# Shaping a nanobody against a SWIM zinc finger domain protein

The target was a SWIM zinc finger domain protein from *Streptococcus sobrinus*.

Target sequence: MSLIDLASRKSLARGLDYFETKQVLSFNESGKDVIEGRVKGKRDTPYWVQINPKHPRKSTCDCPFAAGRRVICKHMVALYFTALPQAYQDFMADCQHQEAEEEAQRQAKMEDLEDYVNSLSLDQLREELLLALLELEERDSEIDYWEL

Starting nanobody, numbered sequentially rather than by an antibody scheme: EVQLVESGGGVVQPGGSLRLSCAASGFTFSNNLMSWVRQAPGKGPEWVSSINIYGDNILYADSVKGRFTISRDNSKNTLYLQMNSLRPEDTALYYCARDAFPEGGSGSDVYFQHSSQGTLVTVSS

Co-folded model of the target and the binder:
Amino acid sequence: MSLIDLASRKSLARGLDYFETKQVLSFNESGKDVIEGRVKGKRDTPYWVQINPKHPRKSTCDCPFAAGRRVICKHMVALYFTALPQAYQDFMADCQHQEAEEEAQRQAKMEDLEDYVNSLSLDQLREELLLALLELEERDSEIDYWEL
Amino acid sequence: EVQLVESGGGVVQPGGSLRLSCAASGFTFSNNLMSWVRQAPGKGPEWVSSINIYGDNILYADSVKGRFTISRDNSKNTLYLQMNSLRPEDTALYYCARDAFPEGGSGSDVYFQHSSQGTLVTVSS
Repeated sequence: MSLIDLASRKSLARGLDYFETKQVLSFNESGKDVIEGRVKGKRDTPYWVQINPKHPRKSTCDCPFAAGRRVICKHMVALYFTALPQAYQDFMADCQHQEAEEEAQRQAKMEDLEDYVNSLSLDQLREELLLALLELEERDSEIDYWEL
Repeated sequence: EVQLVESGGGVVQPGGSLRLSCAASGFTFSNNLMSWVRQAPGKGPEWVSSINIYGDNILYADSVKGRFTISRDNSKNTLYLQMNSLRPEDTALYYCARDAFPEGGSGSDVYFQHSSQGTLVTVSS
């Protein structure tokens, strides 16, 4: 599993933003398989980040989220994409492919529904619409929460 | 071997300008945050300015804001400091430094690796 596969969804999204807004100030290769970097954040001094792409669980950062823990923070994700530009390109390509696949599935489902609807008589259309509206009203009784 | 060679210093009258250069070799310049540090006679080192790897995140010491401009050219492995409106208190040995990552270091500490040479700037009538 790569470093970005181990990151939580939130850390990945925030780390991508840090990469794209160029918050990585410096990095160097440090010994075998380790990349060190300084990443700008909310603290007055930059965070000290170490990533190991071959052994991502050995990565460290002195930010409050990652210090003393075995987690992948946004600063590690940002350093990973900055130091490994091909990994960023591959990640973005996978995202685009996944989105295209989901859109193709949505389009295919829409076409199937259109074919079905076009095959119905007027009486059948009225019946199907009534059933769909009743089901929609049952769903509207559910409570939705905004993100916590 | 890391080498940082400064140039462009000299003697200038107050209100004058100088442009310092730092030629880097022996490391990947484009991956390093770079800084200018100065040392006035009889005083300890003073951080002047830093610039990130992209050239768009820049910090200055309060004493030089508005007068000094740091820049870099990654294709030439060169760091620059444009110094305008120079004052007698800017008299110092100026040297460039790269961000260092020593074993056992802390993120709250800043470590610089620099040349022993530097370039002397003297601001005097």

All structures and binding effects were predicted by computation, and none was measured.

## The binder's loops

The first mutant combined N31L in the binder's first variable loop (CDR1) with Y54V in its second (CDR2), and it ranked lower than the starting design. Neither nanobody could be placed reliably on the target, so contacts offered no explanation. The starting design remained the reference, the best design so far.

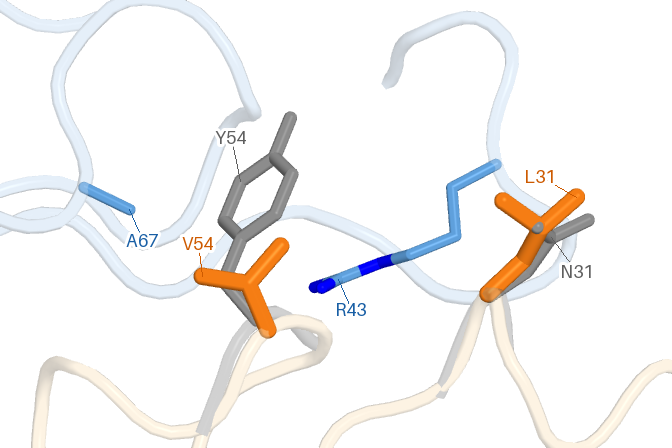
N31L and Y54V near target Arg43 and Ala67, with the old binder overlaid on the new pose, old side chains gray, new ones orange and target residues blue. Here and below, any dashes link polar atoms that lie close in one sampled model; only those that persist from model to model count as bonds in the text.

F101L, in CDR3, was disfavored by the calculation. It exchanged an aromatic ring for a smaller aliphatic group, but the binding geometry remained too uncertain to interpret.

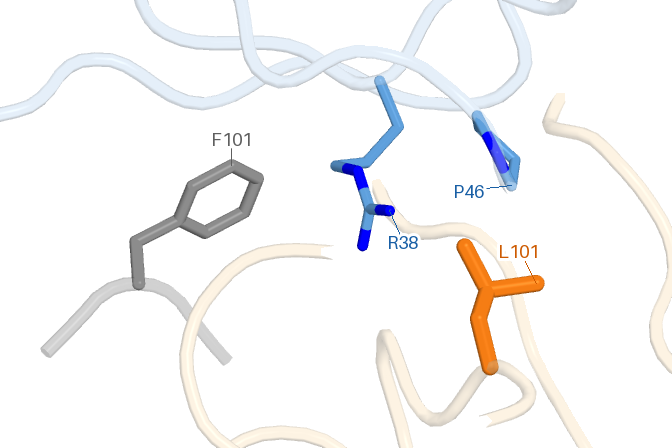
F101L near target Arg38 and Pro46, with the old binder overlaid on the new pose.

With I53L in CDR2 and V110L in CDR3, the modelled interface improved, and a defined pose emerged. Binder Leu53 rested against target Leu25 and Phe27 and formed a backbone-to-backbone hydrogen bond with Leu25, while binder Leu110 only grazed target Arg38. Neither substitution could be credited alone, and both entered the reference.

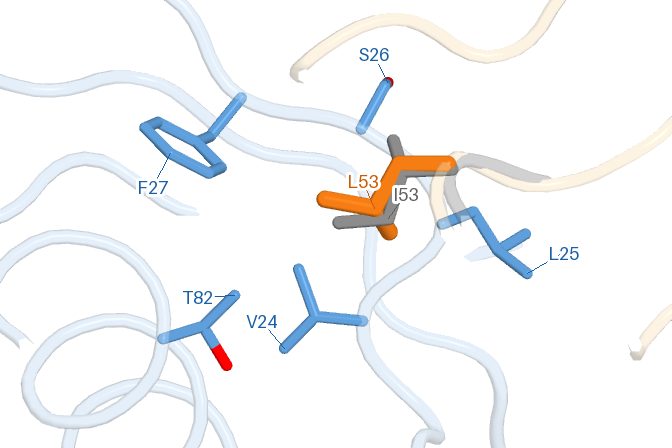
I53L beside target Val24, Leu25, Ser26, Phe27 and Thr82.

Pairing L53G with G107M in CDR3 made predicted affinity fall sharply, and the pose became uncertain. Glycine removed the side chain that had covered target Leu25 and Phe27, while methionine added bulk where binder Gly107 had brushed target Trp48. Either could have been responsible.

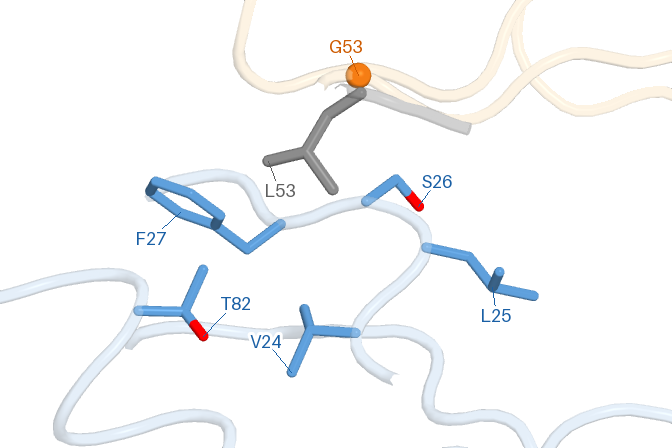
L53G overlaid on the earlier pose, near target Leu25, Ser26 and Phe27.

The F101K mutant ranked lower. Binder Phe101 had no persistent target contact in this reference, and the mutant had no dependable pose, so the cause was unclear.

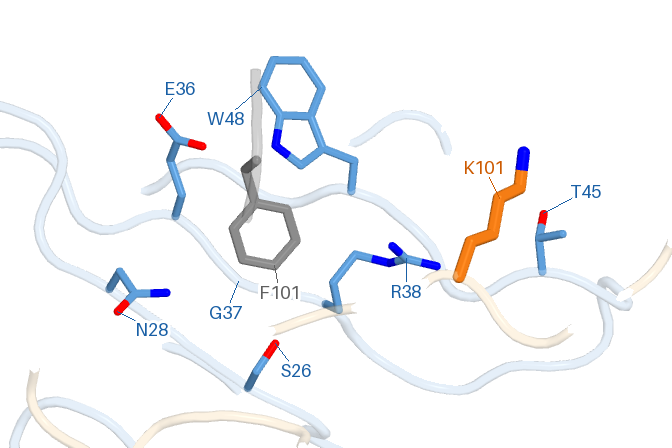
F101K overlaid on the earlier pose, near target Glu36, Gly37, Arg38 and Trp48.

## Along the target's strands

When N52D in CDR2 was combined with D99E in CDR3, the modelled interaction got much stronger. Binder Asp52 lay against target Leu25, as asparagine had. Binder Glu99 kept aspartate's salt bridge to target Arg38 and added a hydrogen bond to target Ser26, plausibly through its longer reach. The backbones of binder Gly107, Ser108 and Asp109 also gained hydrogen bonds to target Arg43, Thr45 and Arg38, respectively, although binder Leu33 left target Leu25. Both substitutions were carried forward, their separate shares unknown.

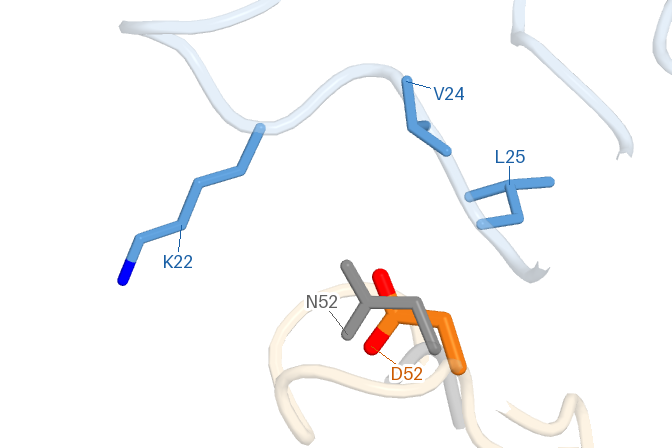
N52D beside target Lys22, Val24 and Leu25.

Y54D with F101E was strongly disfavored by the calculation and left no reliable pose. In the reference, binder Tyr54 leaned on target Lys22, and binder Phe101 now sat against target Glu36, Gly37, Arg38 and Trp48. Acids might seem natural partners for lysine and arginine, but these probably could not replace the rings' broad packing surfaces.

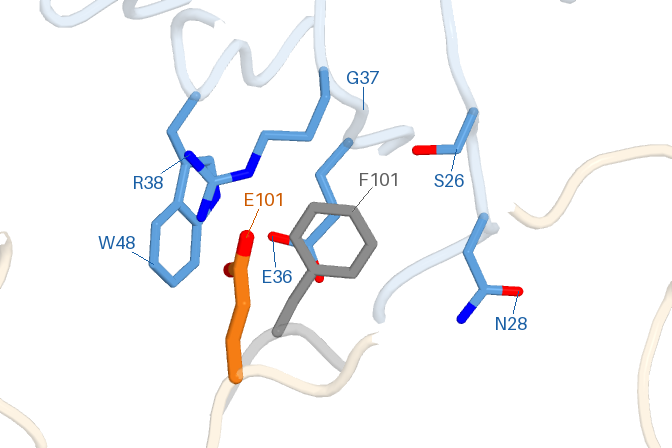
F101E overlaid on the earlier pose, near target Glu36, Gly37, Arg38 and Trp48.

After Y54F and D109P, the modelled interface deteriorated. Binder Phe54 still met target Lys22 and also reached Thr82 in a target helix. Binder Pro109, however, lost aspartate's backbone hydrogen bond to target Arg38, and the neighboring bonds to target Arg43 and Thr45 disappeared. Proline restricts the backbone and lacks an amide hydrogen, making it the likelier cause, though it was not tested alone.

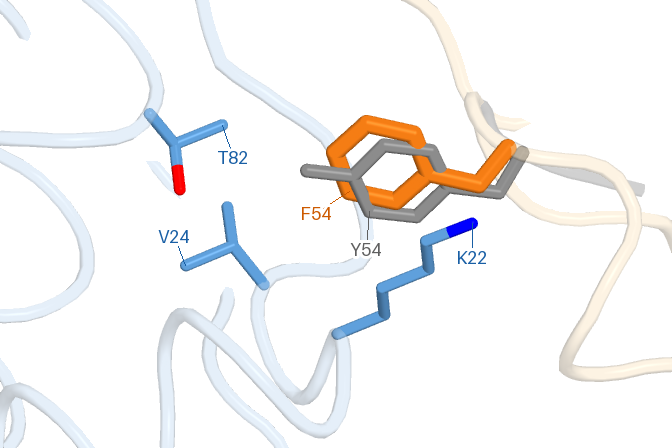
Y54F beside target Lys22, Val24 and Thr82.

N31H together with E99W ranked far lower, with no trustworthy placement. Binder Asn31 had packed against target Phe27 and bonded to it backbone to backbone. Tryptophan could not reproduce binder Glu99's salt bridge to target Arg38 and might also have broken the bond to target Ser26, but the effects of the two substitutions could not be separated.

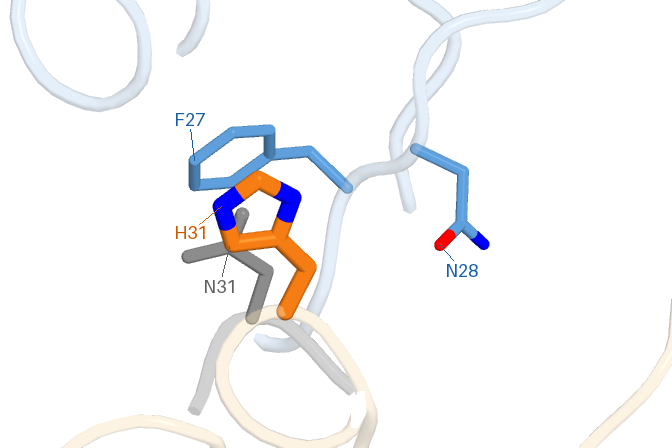
N31H beside target Phe27 and Asn28.

## CDR3 and target Trp48

With G107T, predicted affinity fell. Threonine added packing on target Trp48 and Asp62 and a hydrogen bond to Asp62. Its backbone still bonded to target Arg38 but no longer to Arg43, and binder Leu110 lost contact with target Thr45. The additions apparently did not repay a disturbance of the loop.

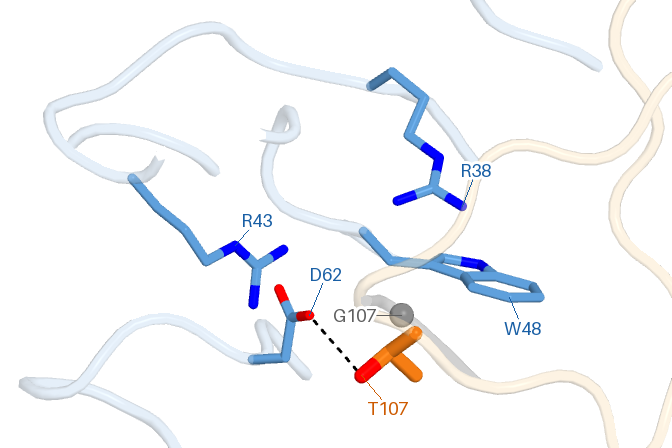
G107T among target Arg38, Arg43, Trp48 and Asp62.

F101K, retried on the current reference, made the modelled interaction much weaker. Lysine retained the ring's contacts with target Glu36 and Trp48 but lost those with Gly37 and Arg38. Hydrogen bonds from binder Glu99, Ser108 and Asp109 also vanished. A flexible, positive side chain beside target Arg38 was probably a poor replacement for a flat, neutral ring.

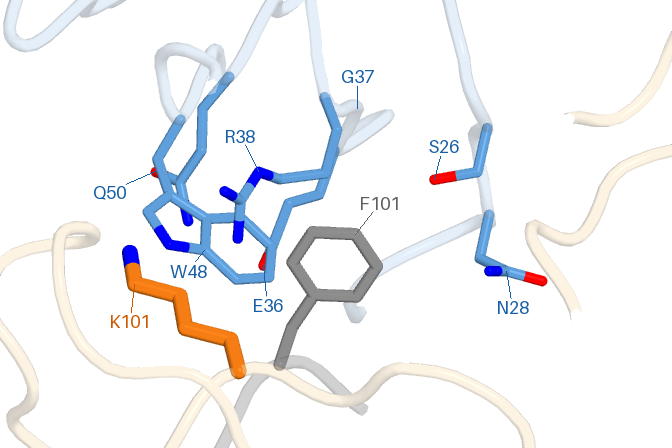
F101K beside target Glu36, Gly37, Arg38 and Trp48.

## CDR2 around target Leu25

N57W made predicted affinity rise. Binder Asn57 had touched target Leu25 and hydrogen-bonded to Lys40, whereas tryptophan spread across Leu25 and the target loop residues Lys40 and Pro46. Elsewhere, binder Arg98 gained a hydrogen bond to target Asn28, and binder Asp56 lost its salt bridge to target Lys22. The broader packing plausibly outweighed the polar losses, and Trp57 joined the reference.

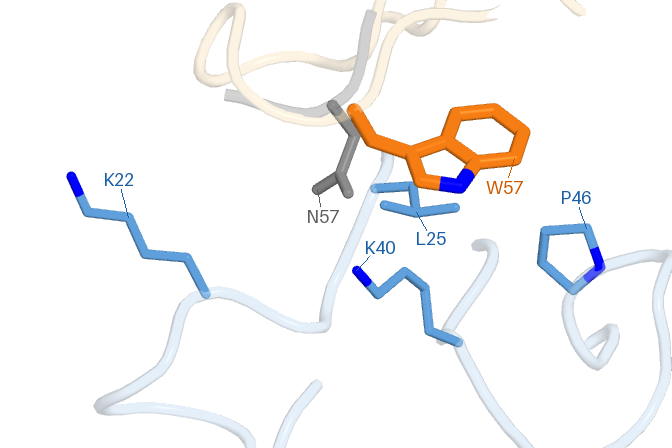
N57W among target Lys22, Leu25, Lys40 and Pro46.

The double reversion W57N and E99D ranked lower. Binder Asn57 hydrogen-bonded to target Lys22 and Lys40 but gave up Pro46. Binder Asp99 still engaged target Ser26 and Arg38, so glutamate's length was not essential for reaching Ser26. However, binder Gly107 and Ser108 lost their backbone bonds to the target. Those bonds predated Trp57, suggesting that Glu99 helped position CDR3.

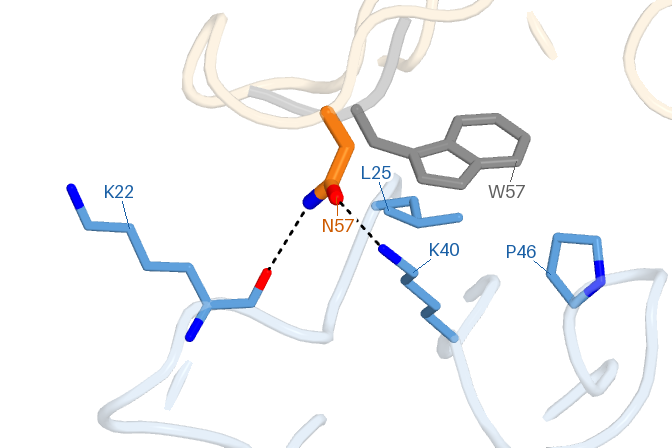
W57N among target Lys22, Leu25, Lys40 and Pro46.

With L53H and G107I, the modelled interface deteriorated greatly. Histidine bonded to the backbone of target Val24 and Leu25 but lost leucine's contact with Phe27, while binder Ile107 kept none of glycine's hydrogen bonds to the target. The pose shifted, and binder Glu99 lost its salt bridge. Either substitution might have driven the shift.

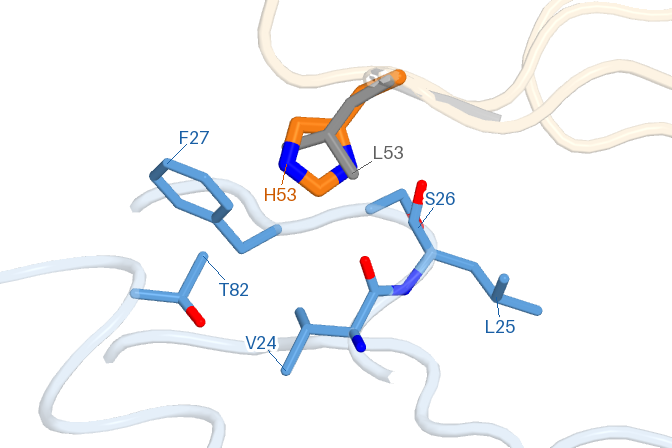
L53H beside target Val24, Leu25, Ser26 and Phe27.

## Backbone contacts of CDR2 and CDR3

The CDR3 pair G105P and S108Q was heavily disfavored by the calculation. Proline lost glycine's faint contact with target Trp48, and glutamine merely skimmed target Arg38, whereas serine's backbone had bonded to target Thr45. The binder moved, again breaking its Glu99 salt bridge, perhaps because the loop could no longer adopt the same shape.

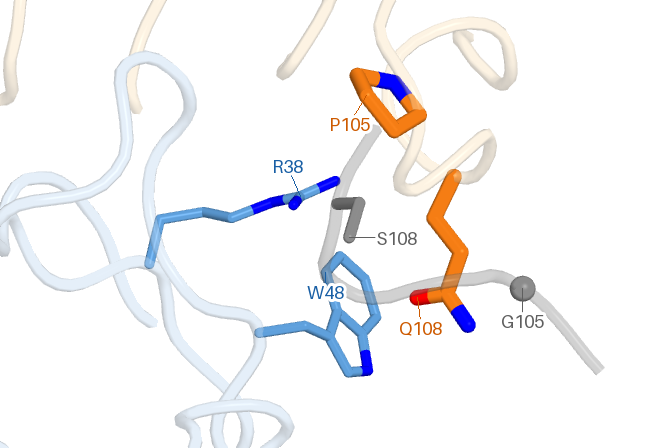
S108Q and G105P near target Arg38 and Trp48, with the old binder overlaid on the new pose.

L53I left predicted affinity essentially unchanged, and the reference kept leucine. Isoleucine preserved the backbone bond to target Leu25 and the packing on Leu25 and Phe27, and also touched Ser26. This hinted that V110L had mattered in the earlier pair, although the surrounding sequence had since changed.

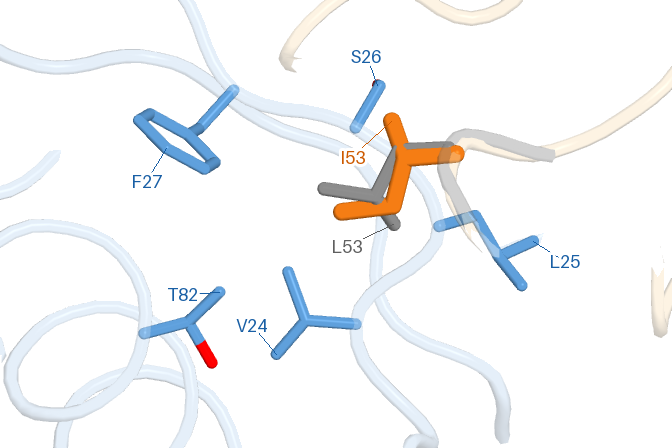
L53I beside target Leu25, Ser26 and Phe27.

With G107R, the modelled interaction got weaker. Arginine kept the backbone bonds to target Arg38 and Arg43 and added contacts with target Trp48, Thr60 and Asp62, while binder Arg98 lost its bond to target Asn28. The contacts did not clearly explain the result. As with threonine, giving up glycine's backbone freedom may have carried a cost.

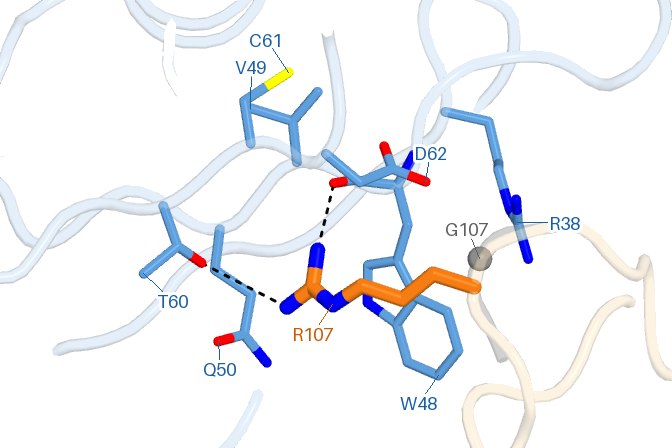
G107R among target Arg38, Trp48, Thr60 and Asp62.

P102E, in CDR3, ranked lower. Proline had made only glancing contact with target Trp48, and glutamate found no lasting partner. Yet hydrogen bonds from binder Arg98, Gly107 and Ser108 to target Asn28, Arg43 and Thr45 disappeared, suggesting that proline contributed by shaping the loop.

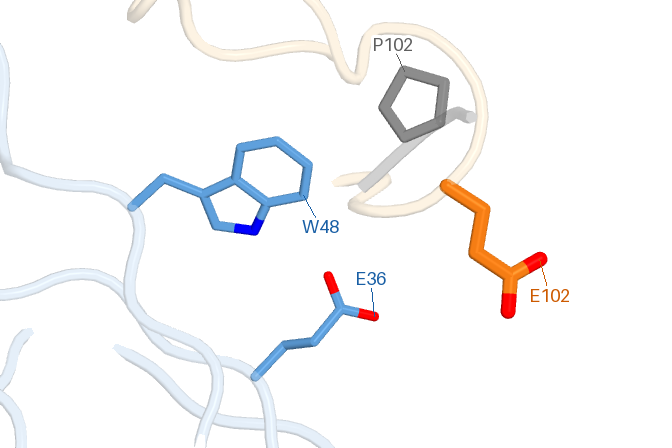
P102E near target Glu36 and Trp48.

## The interface as a whole

The best design carried N52D, I53L, N57W, D99E and V110L. It ranked far higher than the starting nanobody, and its interface was predicted with confidence.

Final sequence: EVQLVESGGGVVQPGGSLRLSCAASGFTFSNNLMSWVRQAPGKGPEWVSSIDLYGDWILYADSVKGRFTISRDNSKNTLYLQMNSLRPEDTALYYCAREAFPEGGSGSDLYFQHSSQGTLVTVSS

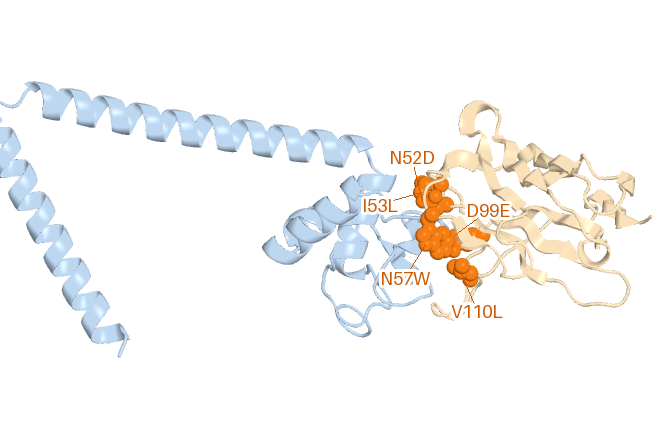
The final complex, with the target pale blue, the binder pale orange and side chains that differ from the start as orange spheres.

The predictions favored hydrophobic cover for target Leu25 and Phe27, from leucine or isoleucine at binder position 53, with tryptophan at 57 extending from Leu25 to target Lys40 and Pro46. Backbone bonds from binder residues 31 and 53 secured that target strand, and binder Asn32 and Arg98 bonded to its Asn28. Around target Arg38, the calculation favored an acid at binder position 99, probably best as glutamate, and phenylalanine at 101, which also met target Trp48. Binder Leu110 packed against target Arg38 and Thr45.

The predictions also favored keeping binder Pro102 and Gly107, apparently so that the backbone of residues 107 to 109 could bond to target Arg38, Arg43 and Thr45. They disfavored charge at binder position 101, every larger residue tried at 107, and the paired substitutions that put glycine or histidine at 53, replaced Tyr54 or added prolines to CDR3.